# Editing a minibinder against an Actinoplanes flavin reductase

The binder covers a mostly helical surface on a flavin reductase from Actinoplanes, where nonpolar side chains lie among charged ones and loops line the edges. It is an 86-residue minibinder that meets this surface with two helices and some loop segments.

Target sequence: MCTEFSSPGDVMLVGEHFYLRPSWSCQGCGEPWPCARARADLMAQYRPERISLAIYLGAVLADALHDGLGTSCPEALYHRMLGWIRP

Starting binder: SEKAAIKLGFKLAMKFIHQDLGMPDFSKEEFRKLAYRFLRFRKLARNGKPPPPPEEEEEEDDEEINELTQMLEEDYDEIMEEIRRQ

A model of the two together, with the target as the first chain:
């Protein structure tokens, strides 16, 4: 019998919604990362500190650029990886 | 190159913080702290882990991170001027 409380406890086998390299697809659902779940998780994790979220996504964007993502349209990659957190 | 990608990624993050989060110009000290945080997060992300919560961030001696932080600091005036123009 599970005695834990909270929403995370009810879905303890939820797969991680983290990106795979070099595809940059979500490990958990296969959508282009960040998927809807990843976006929600990141916003929840960084709720009081948007600067750190922007810094993290910039670091991820650097790796995506290095992998060759967005070579044809860097602005689309910027919006996908970083611009979506704009309030 | 990897260094070019790092510079571009950091510049874009700084641009977003300035323009979309409304933060003013950063002092060189604040810039260095953000550059260090950026490189720390990049190292953690390459290991497939989400970064630690911001309040637990600590500056550690890491020769590679320190070298790359200095690289970004050398472009401080250029990056900040470019961000202000846009």
């Amino acid at each position: 019998m599970c005695t834990e409380f909270s929403s995370p406890g009810d879905v303890m086998l939820v797969g991680e919604h983290f990106y795979l390299r070099p595809s940059w697809s979500c490990q958990g659902c296969g959508e282009p990362w960040p998927c809807a779940r990843a976006r929600a998780d990141l916003m929840a994790q960084y709720r009081p500190e948007r600067i750190s979220l922007a810094i993290y996504l910039g670091a991820v964007l650097a790796d995506a650029l290095h992998d060759g993502l967005g070579t044809s349209c860097p602005e689309a990659l910027y919006h996908r990886m970083l611009g979506w957190i704009r309030p | 190159s990897e260094k070019a990608a790092i510079k571009l990624g950091f510049k874009l993050a700084m641009k977003f913080i300035h323009q979309d989060l409304g933060m003013p110009d950063f002092s060189k000290e604040e810039f260095r702290k953000l550059a260090y945080r950026f490189l720390r997060f990049r190292k953690l992300a390459r290991n497939g882990k989400p970064p630690p919560p911001p309040e637990e961030e600590e500056e550690e001696d890491d020769e590679e991170i320190n070298e790359l932080t200095q690289m970004l600091e050398e472009d401080y005036d250029e990056i900040m001027e470019e961000i202000r123009r846009q």

All structures and binding outcomes here are computed, not measured. Edits always refer to the binder, and each mutant is compared with the parent sequence, meaning the best design so far.

1. What does Ala13Val/Phe38Trp/Phe41Tyr do? Prediction: the effect is negative. All three enlarge side chains around target Ile55. Binder Val13 adds target Gly58, but Trp38 loses it, and the binder's first helix loses touch with target Leu61, Leu65 and His66. Crowding may be pushing that helix away.

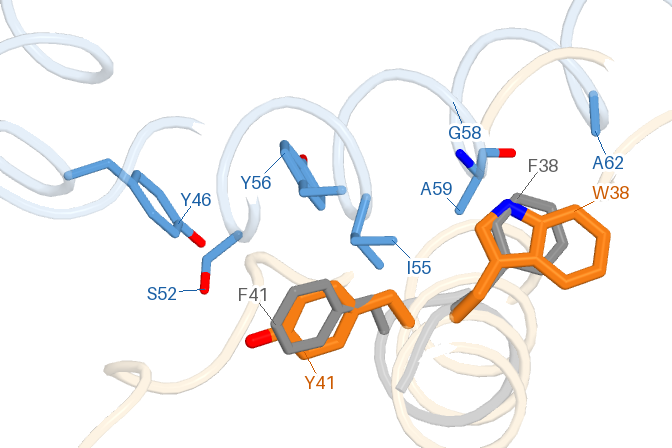
Phe41Tyr and Phe38Trp near target Ile55, Tyr56 and Ala59, with old side chains gray, new ones orange and target residues blue. Each close-up shows one of several predicted models, with close polar atoms joined by dashes; the text follows the consensus of the predictions, so the two can differ.

2. How does Leu12Phe/Asp20Ile/Arg42Tyr fare? Prediction: binding is about the same. The binder's new Phe12 reaches target Pro74, while the other edits trade salt bridges to target Arg86 and Asp63 for nonpolar contacts. Gains and losses may cancel.

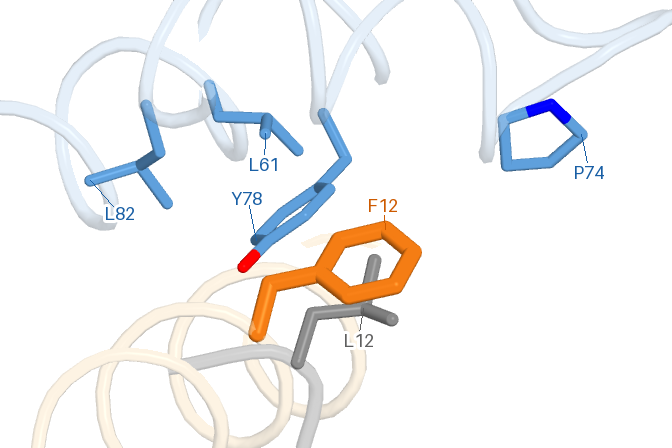
Leu12Phe beside target Leu61, Pro74 and Tyr78.

3. What about Leu34Tyr/Phe41Met in the second helix? Prediction: no real change. Binder Tyr34 adds target Ile51, and Met41 gives up target Ser52 but still covers Ile55 and Tyr56. A flexible nonpolar chain seems an adequate substitute for that ring.

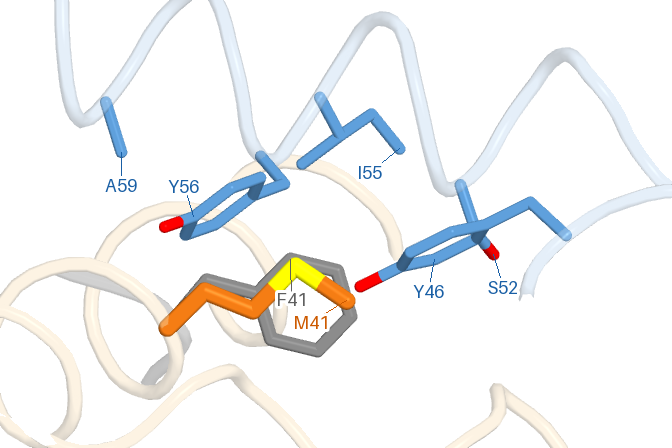
Phe41Met beside target Ser52, Ile55 and Tyr56.

4. Does Leu21Phe/Arg42Asn shift anything? Prediction: the effect is neutral. In the binder's loop, Phe21 meets the same target residues as leucine, Arg50 and Ile51. Binder Asn42 replaces a salt bridge with hydrogen bonds to target Asp63 and the Ala59 backbone, perhaps an even trade.

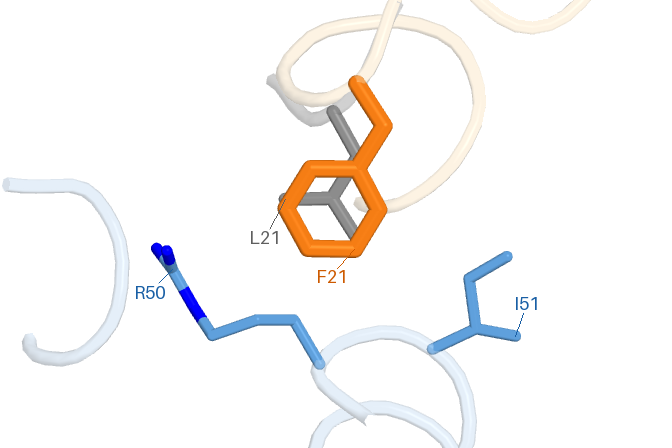
Leu21Phe beside target Arg50 and Ile51.

5. What follows from Asp20Ala/Leu21Ile/Arg37Val? Prediction: binding holds level. The binder loses its salt bridge to target Arg86 and its hydrogen bond to target Ser52, while Ile21 keeps the leucine's contacts. Neither polar link looks essential.

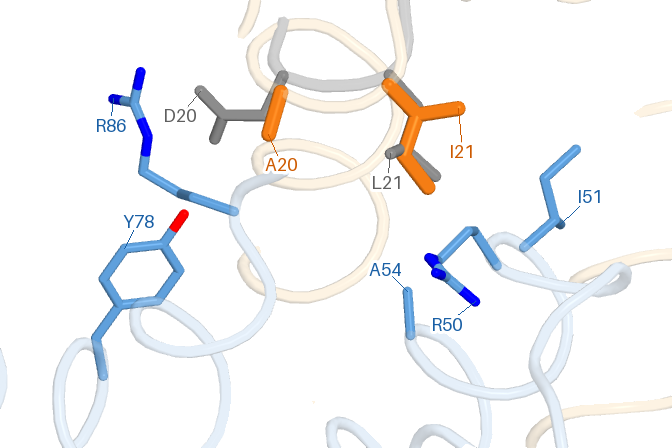
Leu21Ile and Asp20Ala near target Arg50, Ile51 and Arg86.

6. How does Phe16His/Leu21Phe compare? Prediction: a gain. In the first helix, binder Phe16 made only nonpolar contacts, whereas His16 hydrogen-bonds to target Tyr78 and the Ile85 backbone. Binder Phe21 now spreads to target Ala54, Ile85 and Pro87. It did not in mutant 4, so the two edits may cooperate. Both enter the parent sequence.

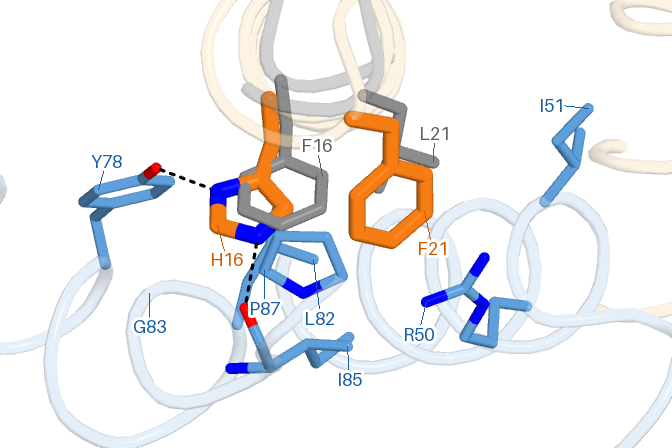
Phe16His and Leu21Phe among target Arg50, Tyr78, Ile85 and Pro87.

7. What comes of Glu2Arg/Leu12Phe/Ile17Leu? Prediction: the effect is positive. Binder Phe12 keeps target Leu61 and Tyr78 and adds Pro74 and Glu75, while Leu17 preserves the old contacts and Arg2 only grazes target His66. The broader ring is a plausible cause, though the same edit came with no net gain in mutant 2. All three are carried forward.

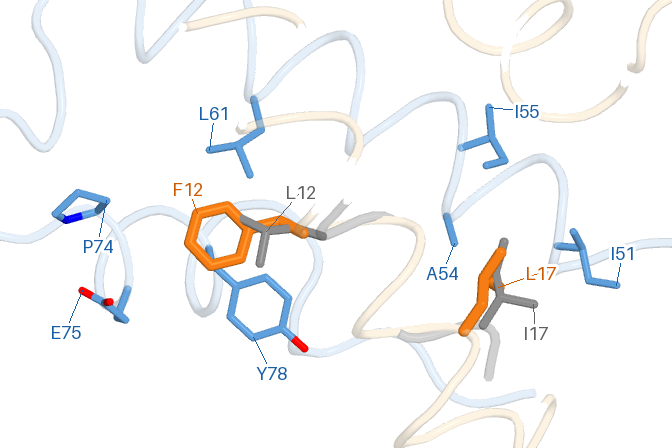
Leu12Phe and Ile17Leu with target Ile55, Leu61, Pro74 and Tyr78.

8. Where does Arg2Lys/His16Leu lead? Prediction: to a loss. Binder Lys2 rests against target His66, and Leu16 stays near target Tyr78 and Ile85 but cannot hydrogen-bond to either. Those polar partners are probably left less satisfied.

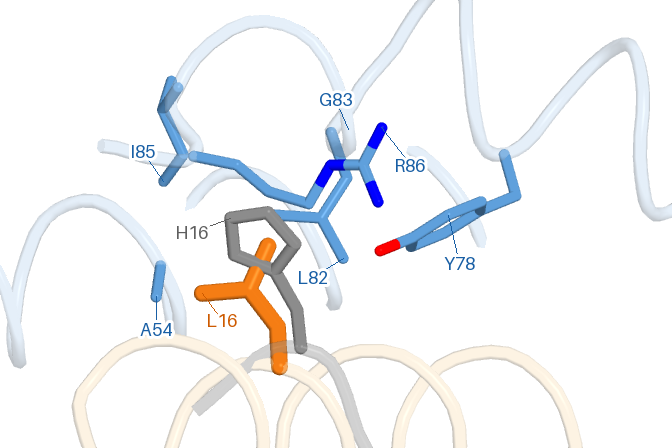
His16Leu beside target Tyr78, Leu82 and Ile85.

9. What is the effect of Phe12Asn/Arg37Lys/Arg46Glu? Prediction: it impairs binding. Small, polar Asn12 on the binder no longer reaches target Pro74 or Glu75, and Lys37 lacks arginine's salt bridge to target Glu49. Binder Glu46 removes a like-charge pairing with target Arg21, but any relief seems outweighed.

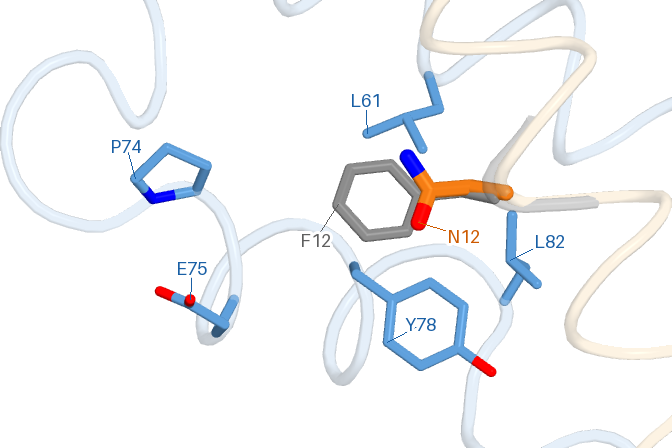
Phe12Asn beside target Leu61, Pro74, Glu75 and Tyr78.

10. How about His16Met/Leu17Ile/Arg42Phe? Prediction: a large loss. Binder Met16 forfeits both histidine hydrogen bonds, and Phe42 puts a nonpolar ring against target Asp63 in place of a salt bridge. Ile17 keeps leucine's partners. Since Tyr42 was tolerated in mutant 2, position 16 is the likelier cause, though it is not isolated.

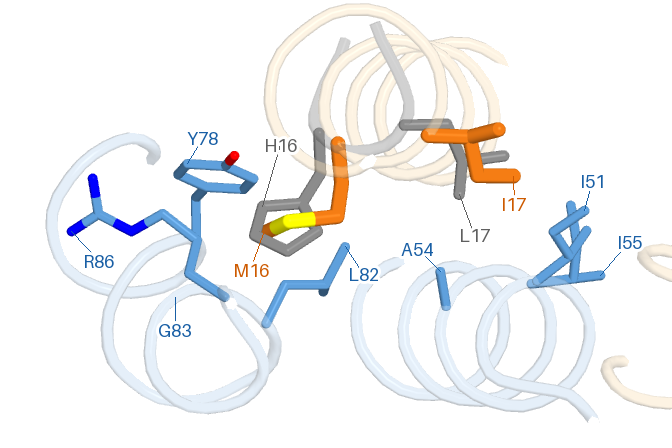
His16Met and Leu17Ile near target Ile51, Ile55, Tyr78 and Leu82.

11. Does Phe41Tyr/Pro52Gly matter? Prediction: no appreciable change. Binder Tyr41 adds a hydrogen bond to target Ser52, and the Gly52 backbone makes one to target Tyr46. Such bonds may merely replace bonds to water, and glycine also loosens the loop.

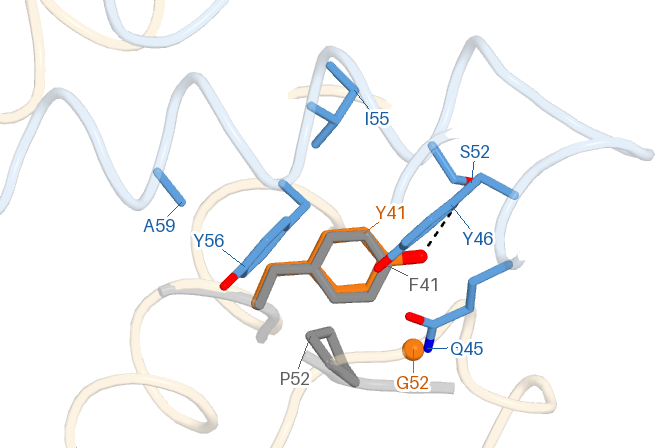
Phe41Tyr and Pro52Gly near target Tyr46, Ser52 and Tyr56.

12. What happens with His16Phe/Leu17Pro/Leu34Val? Prediction: the effect is strongly negative. Binder Phe16 loses the hydrogen bonds, and Pro17 keeps target Ile51 but lets go of Ala54 and Ile55. Proline has no backbone NH, so it may also distort the helix. Binder Val34 still touches target Ile55.

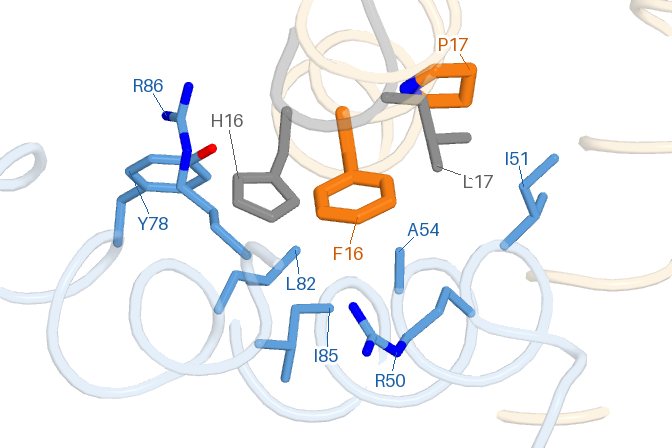
His16Phe and Leu17Pro near target Ile51, Ala54, Tyr78 and Ile85.

13. What does Phe26Pro/Arg37Lys bring? Prediction: much the same binding. Binder loop position 26 has no lasting target contact either way. Lys37 again drops the bridge to target Glu49 while holding Ser52 and Ile55, suggesting that the other edits drove the loss in mutant 9.

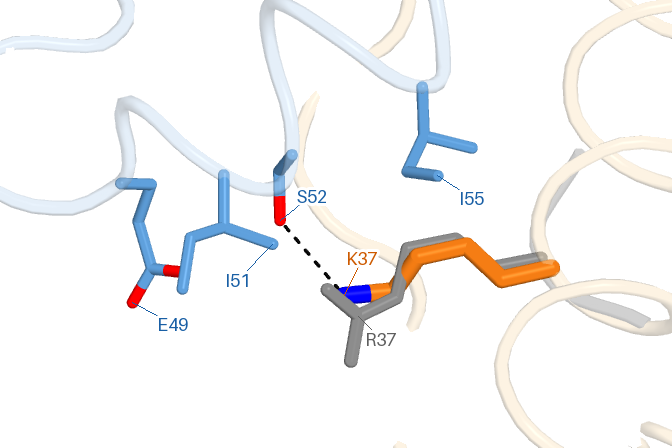
Arg37Lys beside target Glu49, Ser52 and Ile55.

14. How does Ala5Ser/Asp20Asn turn out? Prediction: it improves binding. Binder Ser5 keeps target His66 but loses Leu65, and Asn20 gives up the salt bridge to target Arg86, only brushing it. The contacts do not explain the gain. Both edits join the parent sequence.

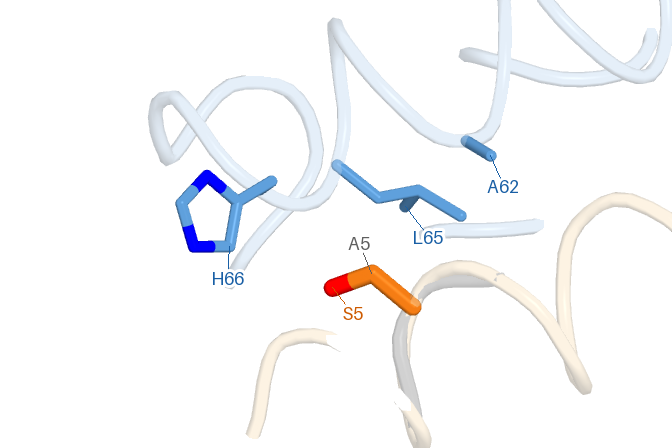
Ala5Ser beside target Ala62, Leu65 and His66.

15. What results from Phe12Gly/Leu17Ile/Arg46Leu? Prediction: a loss. Binder Gly12 has no side chain to cover target Leu61, Pro74 and Tyr78, and glycine tends to destabilize helices. Leu46 also gives up a salt bridge that arginine makes to target Asp63 in this parent sequence. Ile17 keeps the same neighbors.

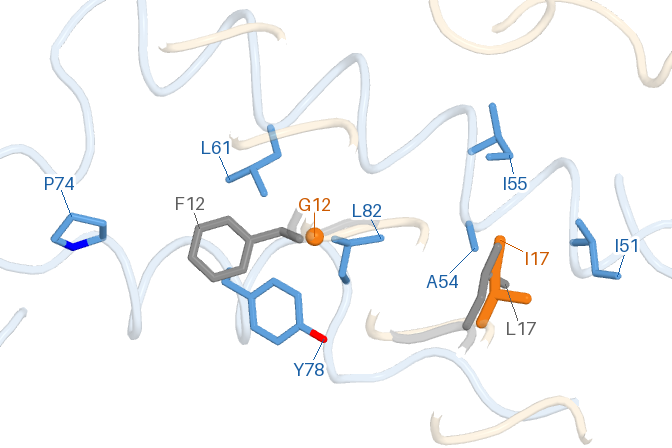
Leu17Ile and Phe12Gly with target Ile55, Leu61, Pro74 and Tyr78.

16. Does Ile6Asn/Phe41Ile/Pro51Leu make a difference? Prediction: essentially none. Binder position 6 is peripheral, and Ile41 still covers target Ile55 and Tyr56. In the loop, Leu51 keeps target Tyr56 but loses Leu42, Gln45 and Tyr46. New contacts with target Ala59 and Ala62 may compensate.

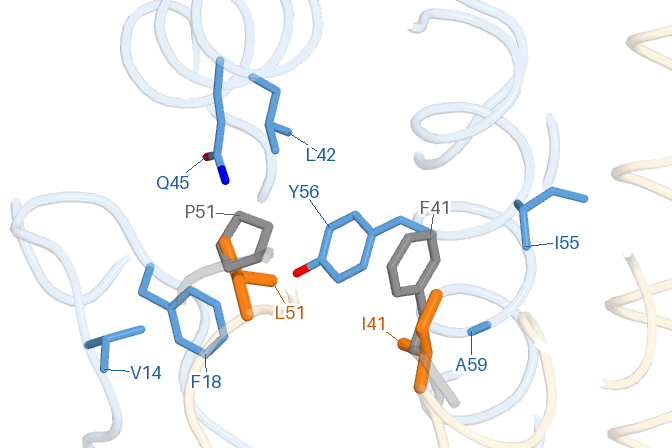
Pro51Leu and Phe41Ile near target Leu42, Gln45, Ile55 and Tyr56.

17. What about Leu8Phe/Lys49Gln/Pro51Leu? Prediction: the effect is negative. Binder Phe8 reaches target Pro74 while Phe12 loses it, so the rings may compete. Gln49 hardly meets the target, and the binder's loop loses its backbone hydrogen bonds to target Gln45. Leu51 was tolerated in mutant 16, so it is unlikely to be the whole explanation.

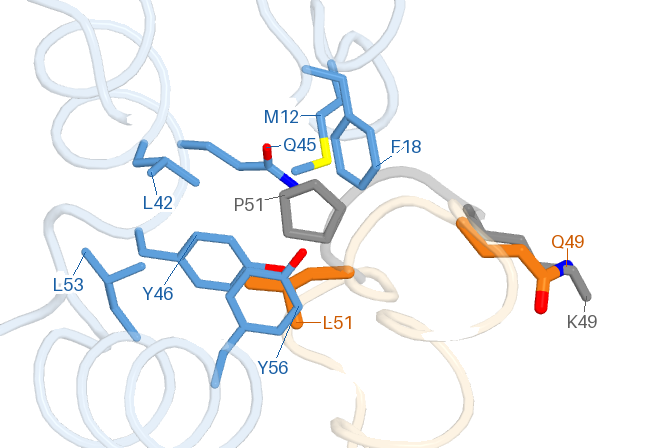
Pro51Leu and Lys49Gln near target Phe18, Gln45, Tyr46 and Tyr56.

18. How does Phe12Leu/Phe41Gln/Arg46Gly perform? Prediction: it impairs binding. Binder Leu12 falls short of target Pro74, and Gly46 loses the bridge to target Asp63. Gln41 hydrogen-bonds to the target's Tyr56 backbone but leaves Ile55. Any of these lost contacts could contribute.

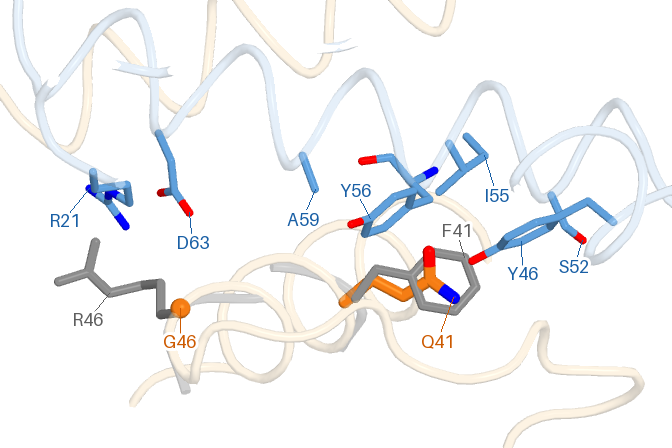
Phe41Gln and Arg46Gly near target Ile55, Tyr56 and Asp63.

19. What does Phe12Tyr/His16Phe/Ile83Val do? Prediction: a loss. Binder Tyr12 exchanges contact with target Pro74 for a hydrogen bond to Glu75, and Val83 lies off the interface. Binder Phe16 again lacks histidine's hydrogen bonds, while Phe21 slips from target Ile85 and Arg86, which again suggests that these two binder positions are coupled.

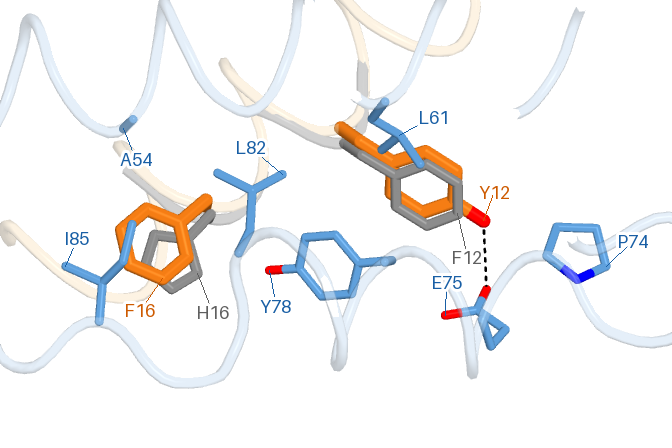
His16Phe and Phe12Tyr near target Pro74, Glu75, Tyr78 and Ile85.

The best design overall is mutant 14, which carries Glu2Arg/Ala5Ser/Leu12Phe/Phe16His/Ile17Leu/Asp20Asn/Leu21Phe. It is predicted to bind far better than the starting binder, with a confidently modelled interface.

Final binder: SRKASIKLGFKFAMKHLHQNFGMPDFSKEEFRKLAYRFLRFRKLARNGKPPPPPEEEEEEDDEEINELTQMLEEDYDEIMEEIRRQ

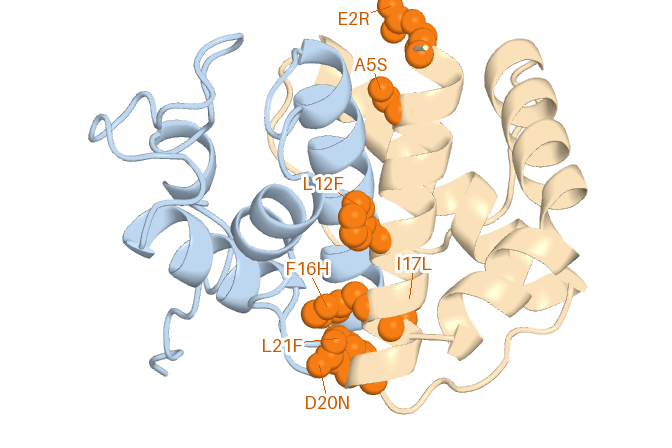
The final complex, with the target pale blue, the binder pale orange and side chains that differ from the start as orange spheres.

What does this target want from a binder? The predictions favor histidine at binder position 16, hydrogen-bonding to target Tyr78 and the Ile85 backbone, and phenylalanine at 12, covering target Leu61, Pro74 and Tyr78. Every mutant that replaced either one was predicted to lose, although always alongside other edits. With His16 present, binder Phe21 spans the target's surface from Arg50 to Pro87.

Around target Ile55, the predictions favor nonpolar cover from binder Ala13, Leu17, Leu34 and Phe38, with an aromatic or aliphatic side chain at 41. Salt bridges seem less important: neutral Asn serves at binder position 20, and 37 and 42 tolerate substitutes. Binder Arg46 was only ever replaced together with Phe12, so its value remains uncertain.

The changes to avoid, on these predictions, are purely nonpolar side chains at binder position 16, smaller or more polar ones at 12, proline at 17, and added bulk at 13, 38 and 41 together.